Redesigning a minibinder for the ribonuclease P protein

The surface this binder covers is made up of one face of a helix near the target's N-terminus, the neighbouring strands, and a loop leading into another helix. It mixes small polar residues and hydrophobic side chains with arginine and lysine. The target is the protein component of ribonuclease P from Actinomycetota.

Target sequence: MLPAQYRMTRSTEFGATVSRGTRAAQPDLVLYTLRSDETGEPGPRVGLIVSKAVGNAVVRHRVSRRLRHAARGILERLDSRDRVVIRALPRSRDAGTQRFEQELHTALDRIHARTITARNGAPS

The binder is a 94-residue helical miniprotein that meets this surface with its third and fourth helices.

Starting design: DEEDLERVRRFAREAMGIIKKMAPGDKKYYRRLRRLYDRVDEDNLDEILRQMMEVVVEYIMDYEDNEEAQEEAFELLDQIREFRARRRRRRRRQ

Modelled complex:
């Protein structure tokens, strides 16, 4: 399970992360990441959005639990300034924790590749 | 660009409609969107869109009881992101 200190709880953090963050879509989830220099709460912070499109309350709790477990696998790749939102897609109701973890790593790799390219100024 | 201006105004009206559906008694987030709608101008479209996305997401997370409206809100956010991306591609060609 994702420890409470890493859970995103403020709606303003969700808003900033989704609106200003870098987005990477996977088959079962969408990952949003934002690097923030604000000195509020220490991070990293990970938030989940699991809507009715995923299923009923039982299914949504199951998906949320699997996502929190999978999110532990990417914590080492984050630092205190990172804010991450994971939005579950409808297919996620049939995805296991290992698949979620794999997709989170892939999505993060894609986001990091774009960040490095932008920082170095795209090839000439 | 009048076409882009009208599209952004429509996004704002759609966002206000979703918020009214989720919590019709709350005026705070609705008023924030109304102010954004009133401020739309050809020079600030991207900033208005970004701020609209912030308001909509904040509202969703504060008022989680209406799941149908949440799906409509995320569909709108995806449309807004796509629109911003298409505008960026067009502006690079100019």
């Amino acid at each position: 399970m994702l420890p409470a200190q890493y859970r995103m709880t403020r709606s303003t953090e969700f808003g900033a992360t989704v609106s200003r963050g870098t987005r990477a879509a996977q088959p079962d989830l969408v990952l949003y990441t934002l690097r923030s220099d604000e000195t509020g709460e220490p991070g990293p912070r990970v938030g989940l959005i699991v809507s009715k499109a995923v299923g009923n309350a039982v299914v949504r709790h199951r998906v949320s639990r699997r996502l929190r477990h999978a999110a532990r696998g990417i914590l080492e790749r984050l630092d205190s300034r990172d804010r991450v939102v994971i939005r579950a897609l409808p297919r996620s109701r049939d995805a296991g924790t290992q698949r979620f973890e794999q997709e989170l790593h892939t999505a993060l790799d894609r986001i990091h590749a774009r960040t490095i390219t932008a920082r170095n100024g795209a090839p000439s | 660009d009048e076409e882009d201006l009208e599209r952004v105004r429509r996004f704002a009206r759609e966002a206000m409609g979703i918020i009214k559906k989720m919590a019709p008694g709350d005026k705070k987030y609705y008023r924030r969107l109304r102010r954004l709608y009133d401020r739309v101008d050809e020079d600030n479209l991207d900033e208005i869109l970004r701020q609209m996305m912030e308001v909509v997401v904040e509202y969703i997370m504060d008022y989680e009881d209406n799941e149908e409206a949440q799906e409509e809100a995320f569909e709108l956010l995806d449309q807004i992101r796509e629109f911003r991306a298409r505008r960026r591609r067009r502006r690079r060609r100019q």

All structures and binding outcomes here are computed, and none is measured. Each candidate makes one change to the reference, meaning the best design so far.

1. E68L puts leucine in place of a glutamate on binder helix 4 that only grazes target K52. The candidate ranks level with the starting design, which remains the reference. The leucine finds no lasting contact, suggesting that this position contributes little.

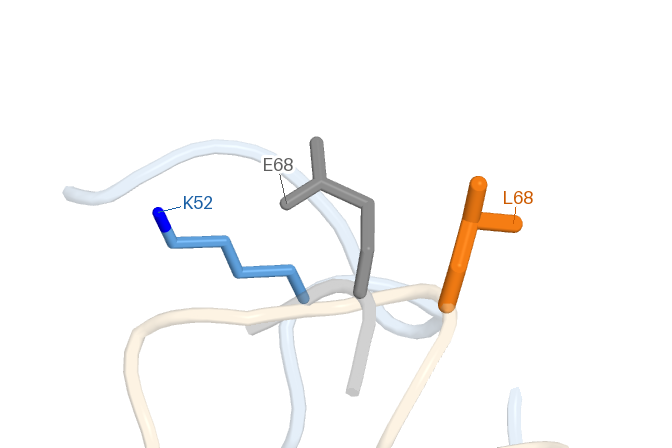
E68L beside target K52, with the old side chain in gray, the new one in orange and target residues in blue. In every panel, a dashed line is a polar contact in that particular model; a bond that most other predictions lack is treated as absent in the text.

2. D78E lengthens an acidic side chain on helix 4 that forms salt bridges with target R23 and R87. Predicted affinity is essentially unchanged, and D78 stays. Glutamate makes the same bridges, so the flexible arginines appear to accommodate either length.

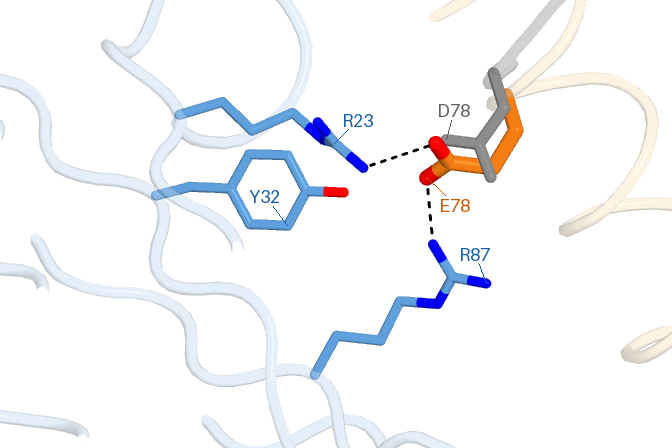
D78E with target R23, Y32 and R87.

3. D62L replaces the helix 3 aspartate that hydrogen-bonds to target S11. This candidate underperforms in silico. It has no reliable placement on the target, plausibly because a leucine side chain cannot accept the serine's hydrogen bond.

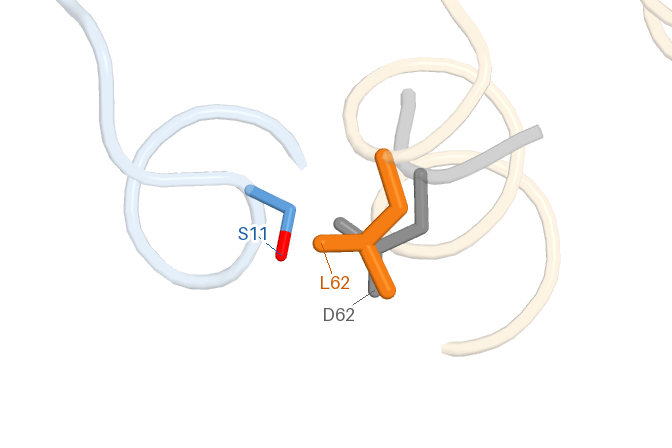
D62L next to target S11.

4. E58F brings an aromatic ring to helix 3, where glutamate rests against target S11 and T12. Predicted affinity decreases. The binding pose becomes uncertain, and the ring may be a poor partner for these small hydroxyl-bearing residues.

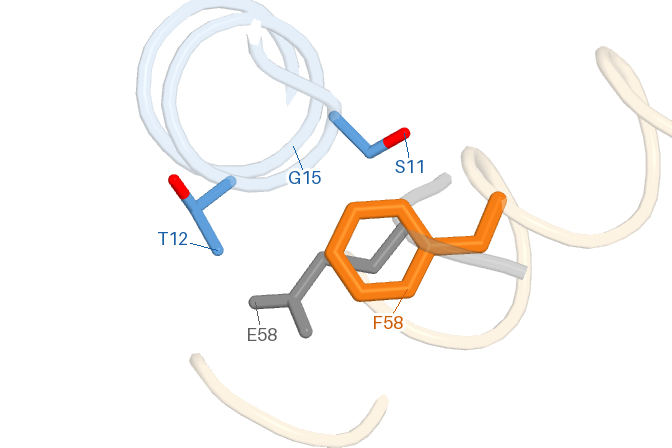
E58F with target S11, T12 and G15.

5. E68R reverses the charge of the glutamate that brushes target K52. The ranking hardly moves, and the reference stands. Like leucine, arginine makes no persistent contact, which fits a position outside the working interface.

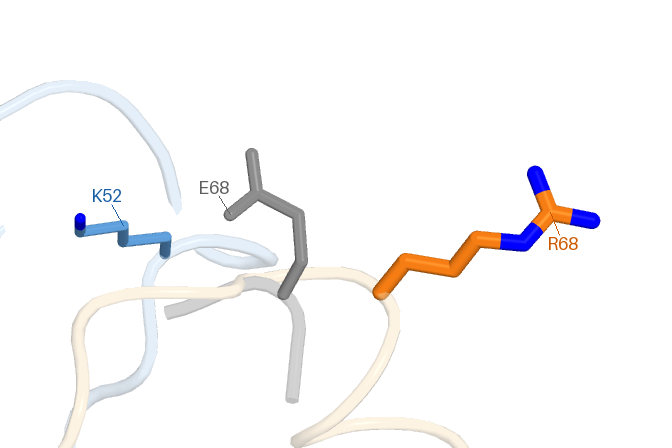
E68R near target K52.

6. E58D keeps the charge but shortens the side chain lying against target S11 and T12. The candidate ranks far worse. No dependable pose emerges, so the cause is unclear, but charge alone seems insufficient here. Glutamate's reach may matter, as may its greater tendency to form a helix.

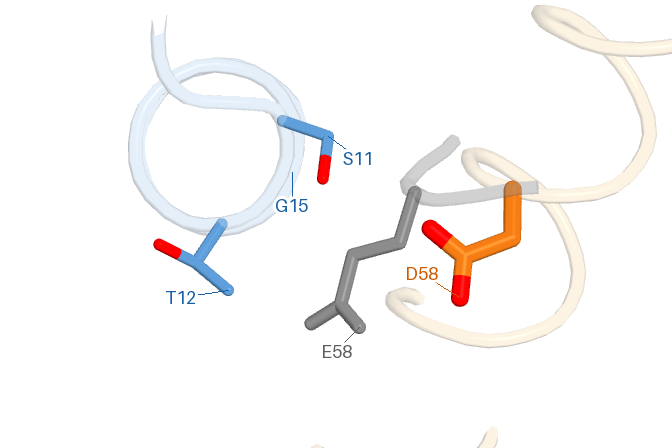
E58D with target S11, T12 and G15.

7. D78Y exchanges the aspartate bridging target R23 and R87 for tyrosine. The result is predicted to bind worse, and its position on the target is uncertain. Since glutamate is tolerated here, the loss of negative charge is a likely cause.

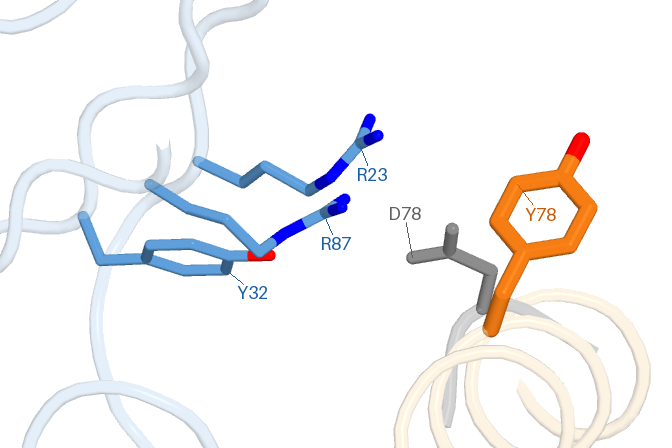
D78Y among target R23, Y32 and R87.

8. M61Y substitutes tyrosine for a helix 3 methionine nestled against target S11, F14 and I49. The modelled interface deteriorates. No trustworthy pose is left to inspect, but a broad, rigid ring may not fit where methionine can bend.

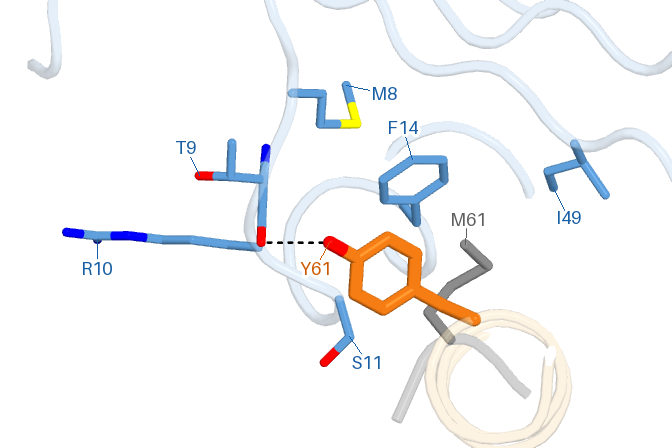
M61Y and nearby target residues, including S11, F14 and I49.

9. V57R places arginine on helix 3, where valine sits against target F14, G15 and V18. Predicted affinity decreases sharply, and the binder cannot be placed with confidence. Glycine lets a neighbouring helix come close, probably leaving little room for a long, charged side chain in this nonpolar patch.

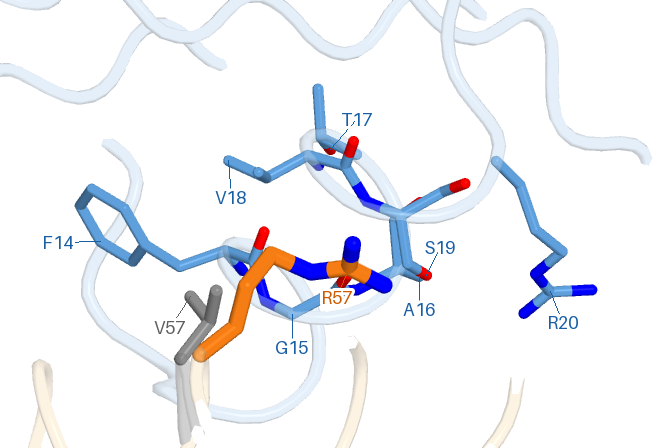
V57R, laid onto the reference's pose, with target residues F14 through R20.

10. E67D shortens a helix 4 glutamate that leans on target K52 and forms a salt bridge with target R60. The candidate outperforms the reference in silico and takes its place. Aspartate loses the bridge and only skims K52, so the contacts do not explain the gain.

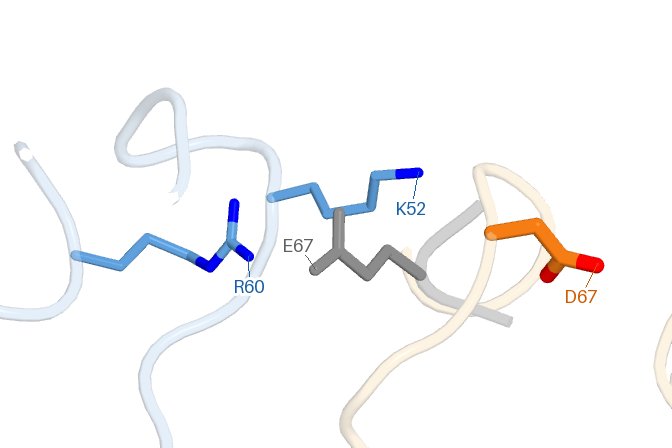
E67D with target K52 and R60.

11. D67I swaps that new aspartate, in light contact with target K52, for isoleucine. It ranks far worse, with no well-defined pose, and D67 stays. Removing a negative charge beside a basic part of the target may be responsible.

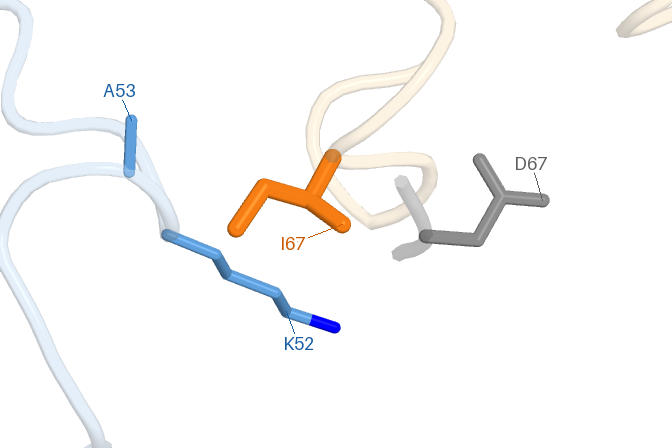
D67I beside target K52 and A53.

12. R81K alters a helix 4 arginine that hydrogen-bonds to the backbone of target V18 and G21 and lies against the similarly charged target R23. The candidate is predicted to bind worse. Lysine hydrogen-bonds to target Y32 instead and sits close to both R23 and R87 of the target. Elsewhere, binder E54 gains a hydrogen bond to target S19, while binder E71 loses contact with target S51 and A53. Lysine seems to keep the charge repulsion while giving up the backbone bonds that offset it.

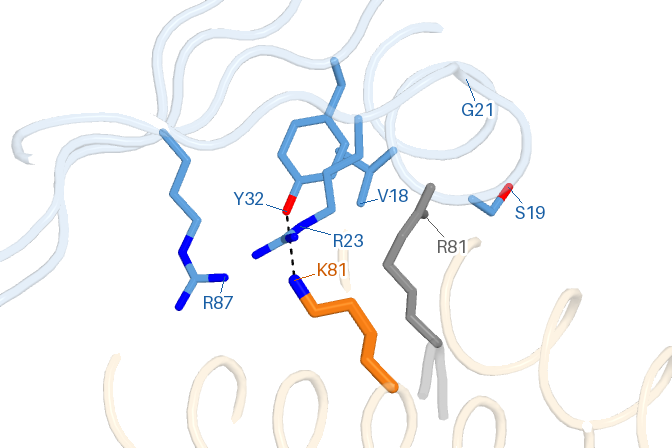
R81K with target V18, G21, R23, Y32 and R87.

13. E58L puts leucine where glutamate meets target S11 and T12. The modelled interface deteriorates badly, leaving no reliable pose. Taken with phenylalanine and aspartate, this suggests that the site needs glutamate's combination of length and a polar tip.

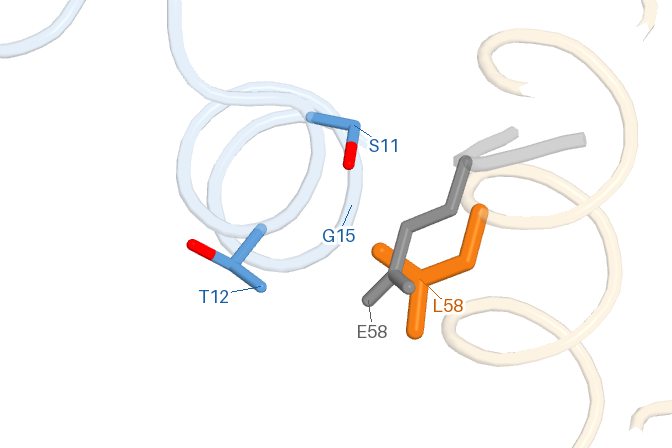
E58L with target S11, T12 and G15.

14. Y29N replaces a helix 2 tyrosine that has no sustained contact with the target. This candidate underperforms in silico. Asparagine makes no stable contact either, and binder E71 loses its hydrogen bond to target S51. The effect may be indirect, through the packing of the binder's own helices.

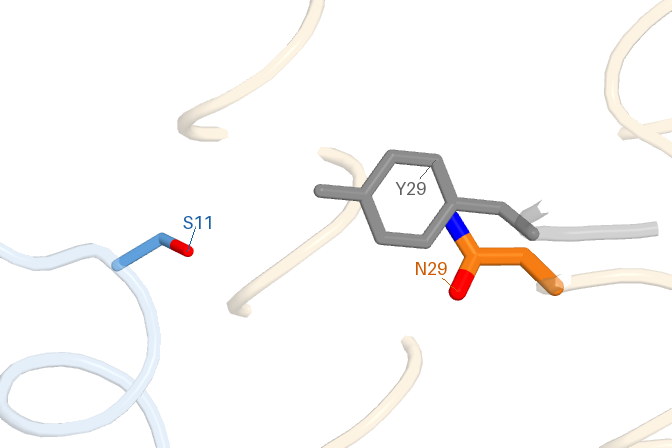
Y29N with target S11.

15. M61V trades the methionine touching target S11, F14 and I49 for the shorter, branched valine. Predicted affinity increases greatly, and the reference now carries both E67D and M61V. Valine still meets S11 and F14 but no longer reaches I49. Given the result with tyrosine, a compact side chain may let helix 3 seat more comfortably.

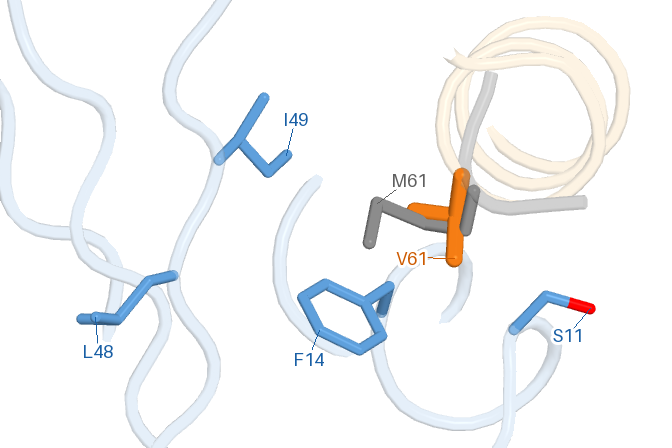
M61V with target S11, F14, L48 and I49.

16. Q70R changes a helix 4 glutamine that lightly contacts target S51 and K52. The candidate is predicted to bind much worse. Arginine makes only glancing contact with target I49, V50 and S51. Extra positive charge near a basic surface could be the cost, though these faint contacts do not settle it.

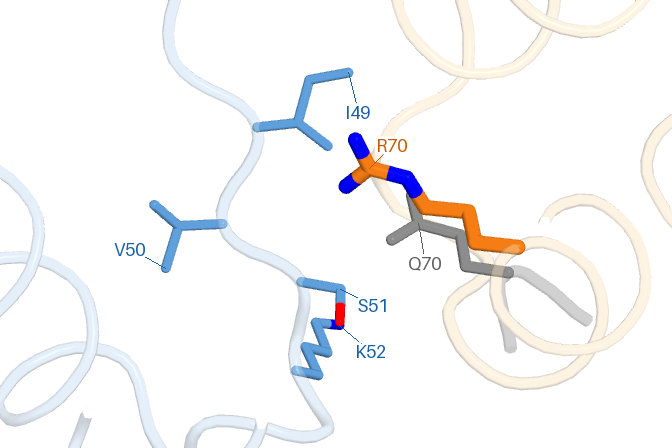
Q70R alongside target I49, V50, S51 and K52.

17. D67L replaces the aspartate, which in the current reference rests against target K52. The candidate underperforms by a wide margin in silico. Leucine contacts target K52 and A53, but binder R50 loses its packing against target S19, as does binder R81 against target Y32. As with isoleucine, a hydrophobic side chain appears to be no substitute for an acid here.

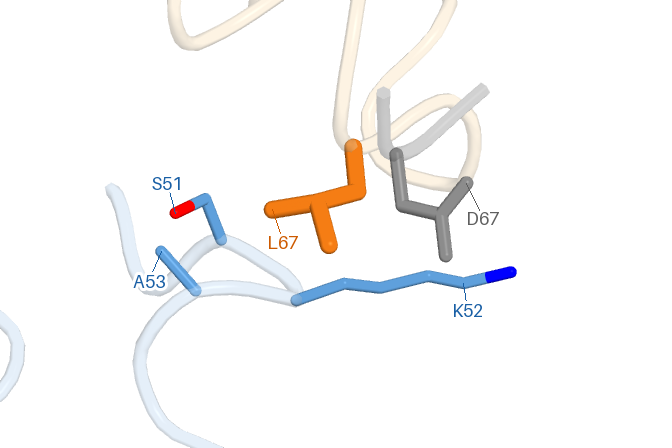
D67L with target S51, K52 and A53.

18. R81E reverses the charge of the arginine that bonds to the backbone of target V18 and G21 and now lies against target R23 and Y32. The modelled interface improves, and this candidate becomes the reference. Glutamate forms a salt bridge with R23 and both hydrogen-bonds to and packs against Y32. Binder R50 gains a hydrogen bond to target S19, and binder F74 reaches target S51. In exchange, binder D78 loses its bridge to R23, binder D65 its backbone hydrogen bond to target K52, and binder E71 its contact with target A53. Lysine also bonds to Y32 yet ranks worse, so turning repulsion into attraction is the likelier source of the gain.

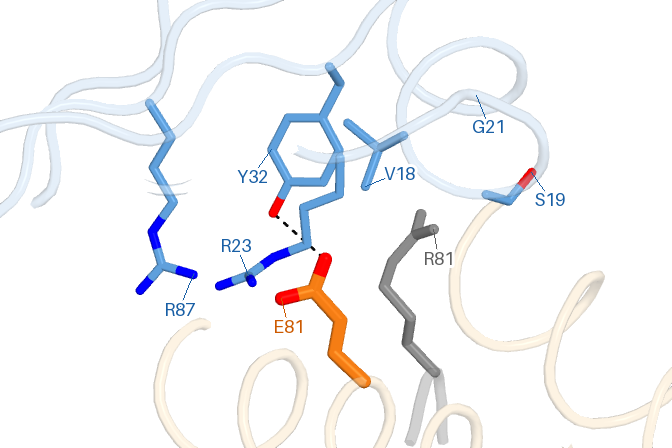
R81E with target V18, G21, R23, Y32 and R87.

19. E82A trims a helix 4 glutamate that has no lasting target contact. Predicted affinity holds about steady, and the change is not kept. Alanine also stays clear of the target, and new packing between binder E81 and target R23 brings no evident benefit.

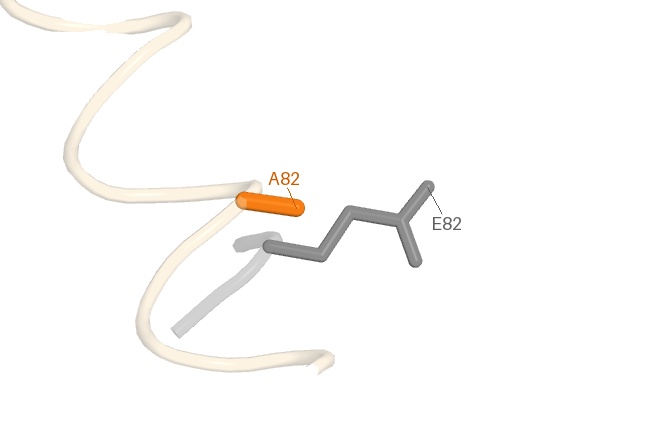
E82A, with no target residue close enough to be drawn.

The best design overall is candidate 18, which combines M61V, E67D and R81E. It ranks far better than the starting design, and its interface is predicted with confidence.

Final design: DEEDLERVRRFAREAMGIIKKMAPGDKKYYRRLRRLYDRVDEDNLDEILRQMMEVVVEYIVDYEDNDEAQEEAFELLDQIEEFRARRRRRRRRQ

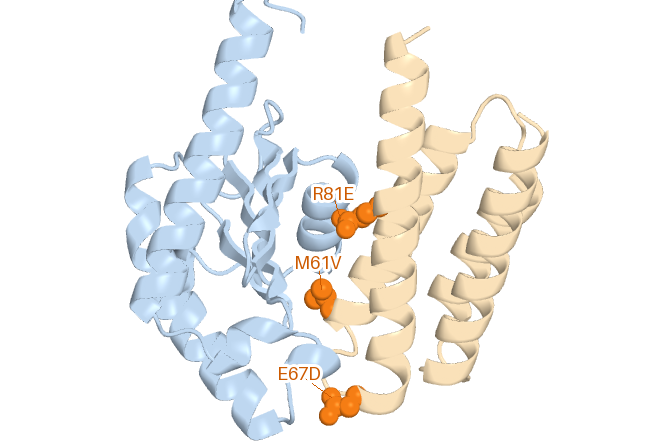
The final complex, with the target in pale blue, the binder in pale orange and the side chains that differ from the start as orange spheres.

Along binder helix 3, the predictions favor compact hydrophobic residues flanked by polar ones. V57 covers target F14, G15 and V18, and V61 meets target S11 and F14. Beside them, glutamate is preferred at binder position 58 over every alternative tried, and D62 supplies a hydrogen bond to target S11. Binder R50, M53 and E54 extend the contact along the target helix, though their preferences are untested.

Along helix 4, the predictions favor acids facing the target's basic residues: aspartate at 67 beside target K52, an acid at 78 for target R87, and glutamate at 81 for target R23 and Y32. Binder F74, against target I49, S51 and R87, and binder R84, bonded to the backbone of target S19, complete this face and are also untested. Binder positions 68 and 82 tolerate the changes tried.

The modelled results argue against a long, charged residue at binder position 57, a bulky ring at 61, hydrophobic or aromatic replacements for the acids at 58, 62, 67 and 78, and positive charge at 70 or 81. They also favor keeping binder Y29, even though it makes no steady contact with the target.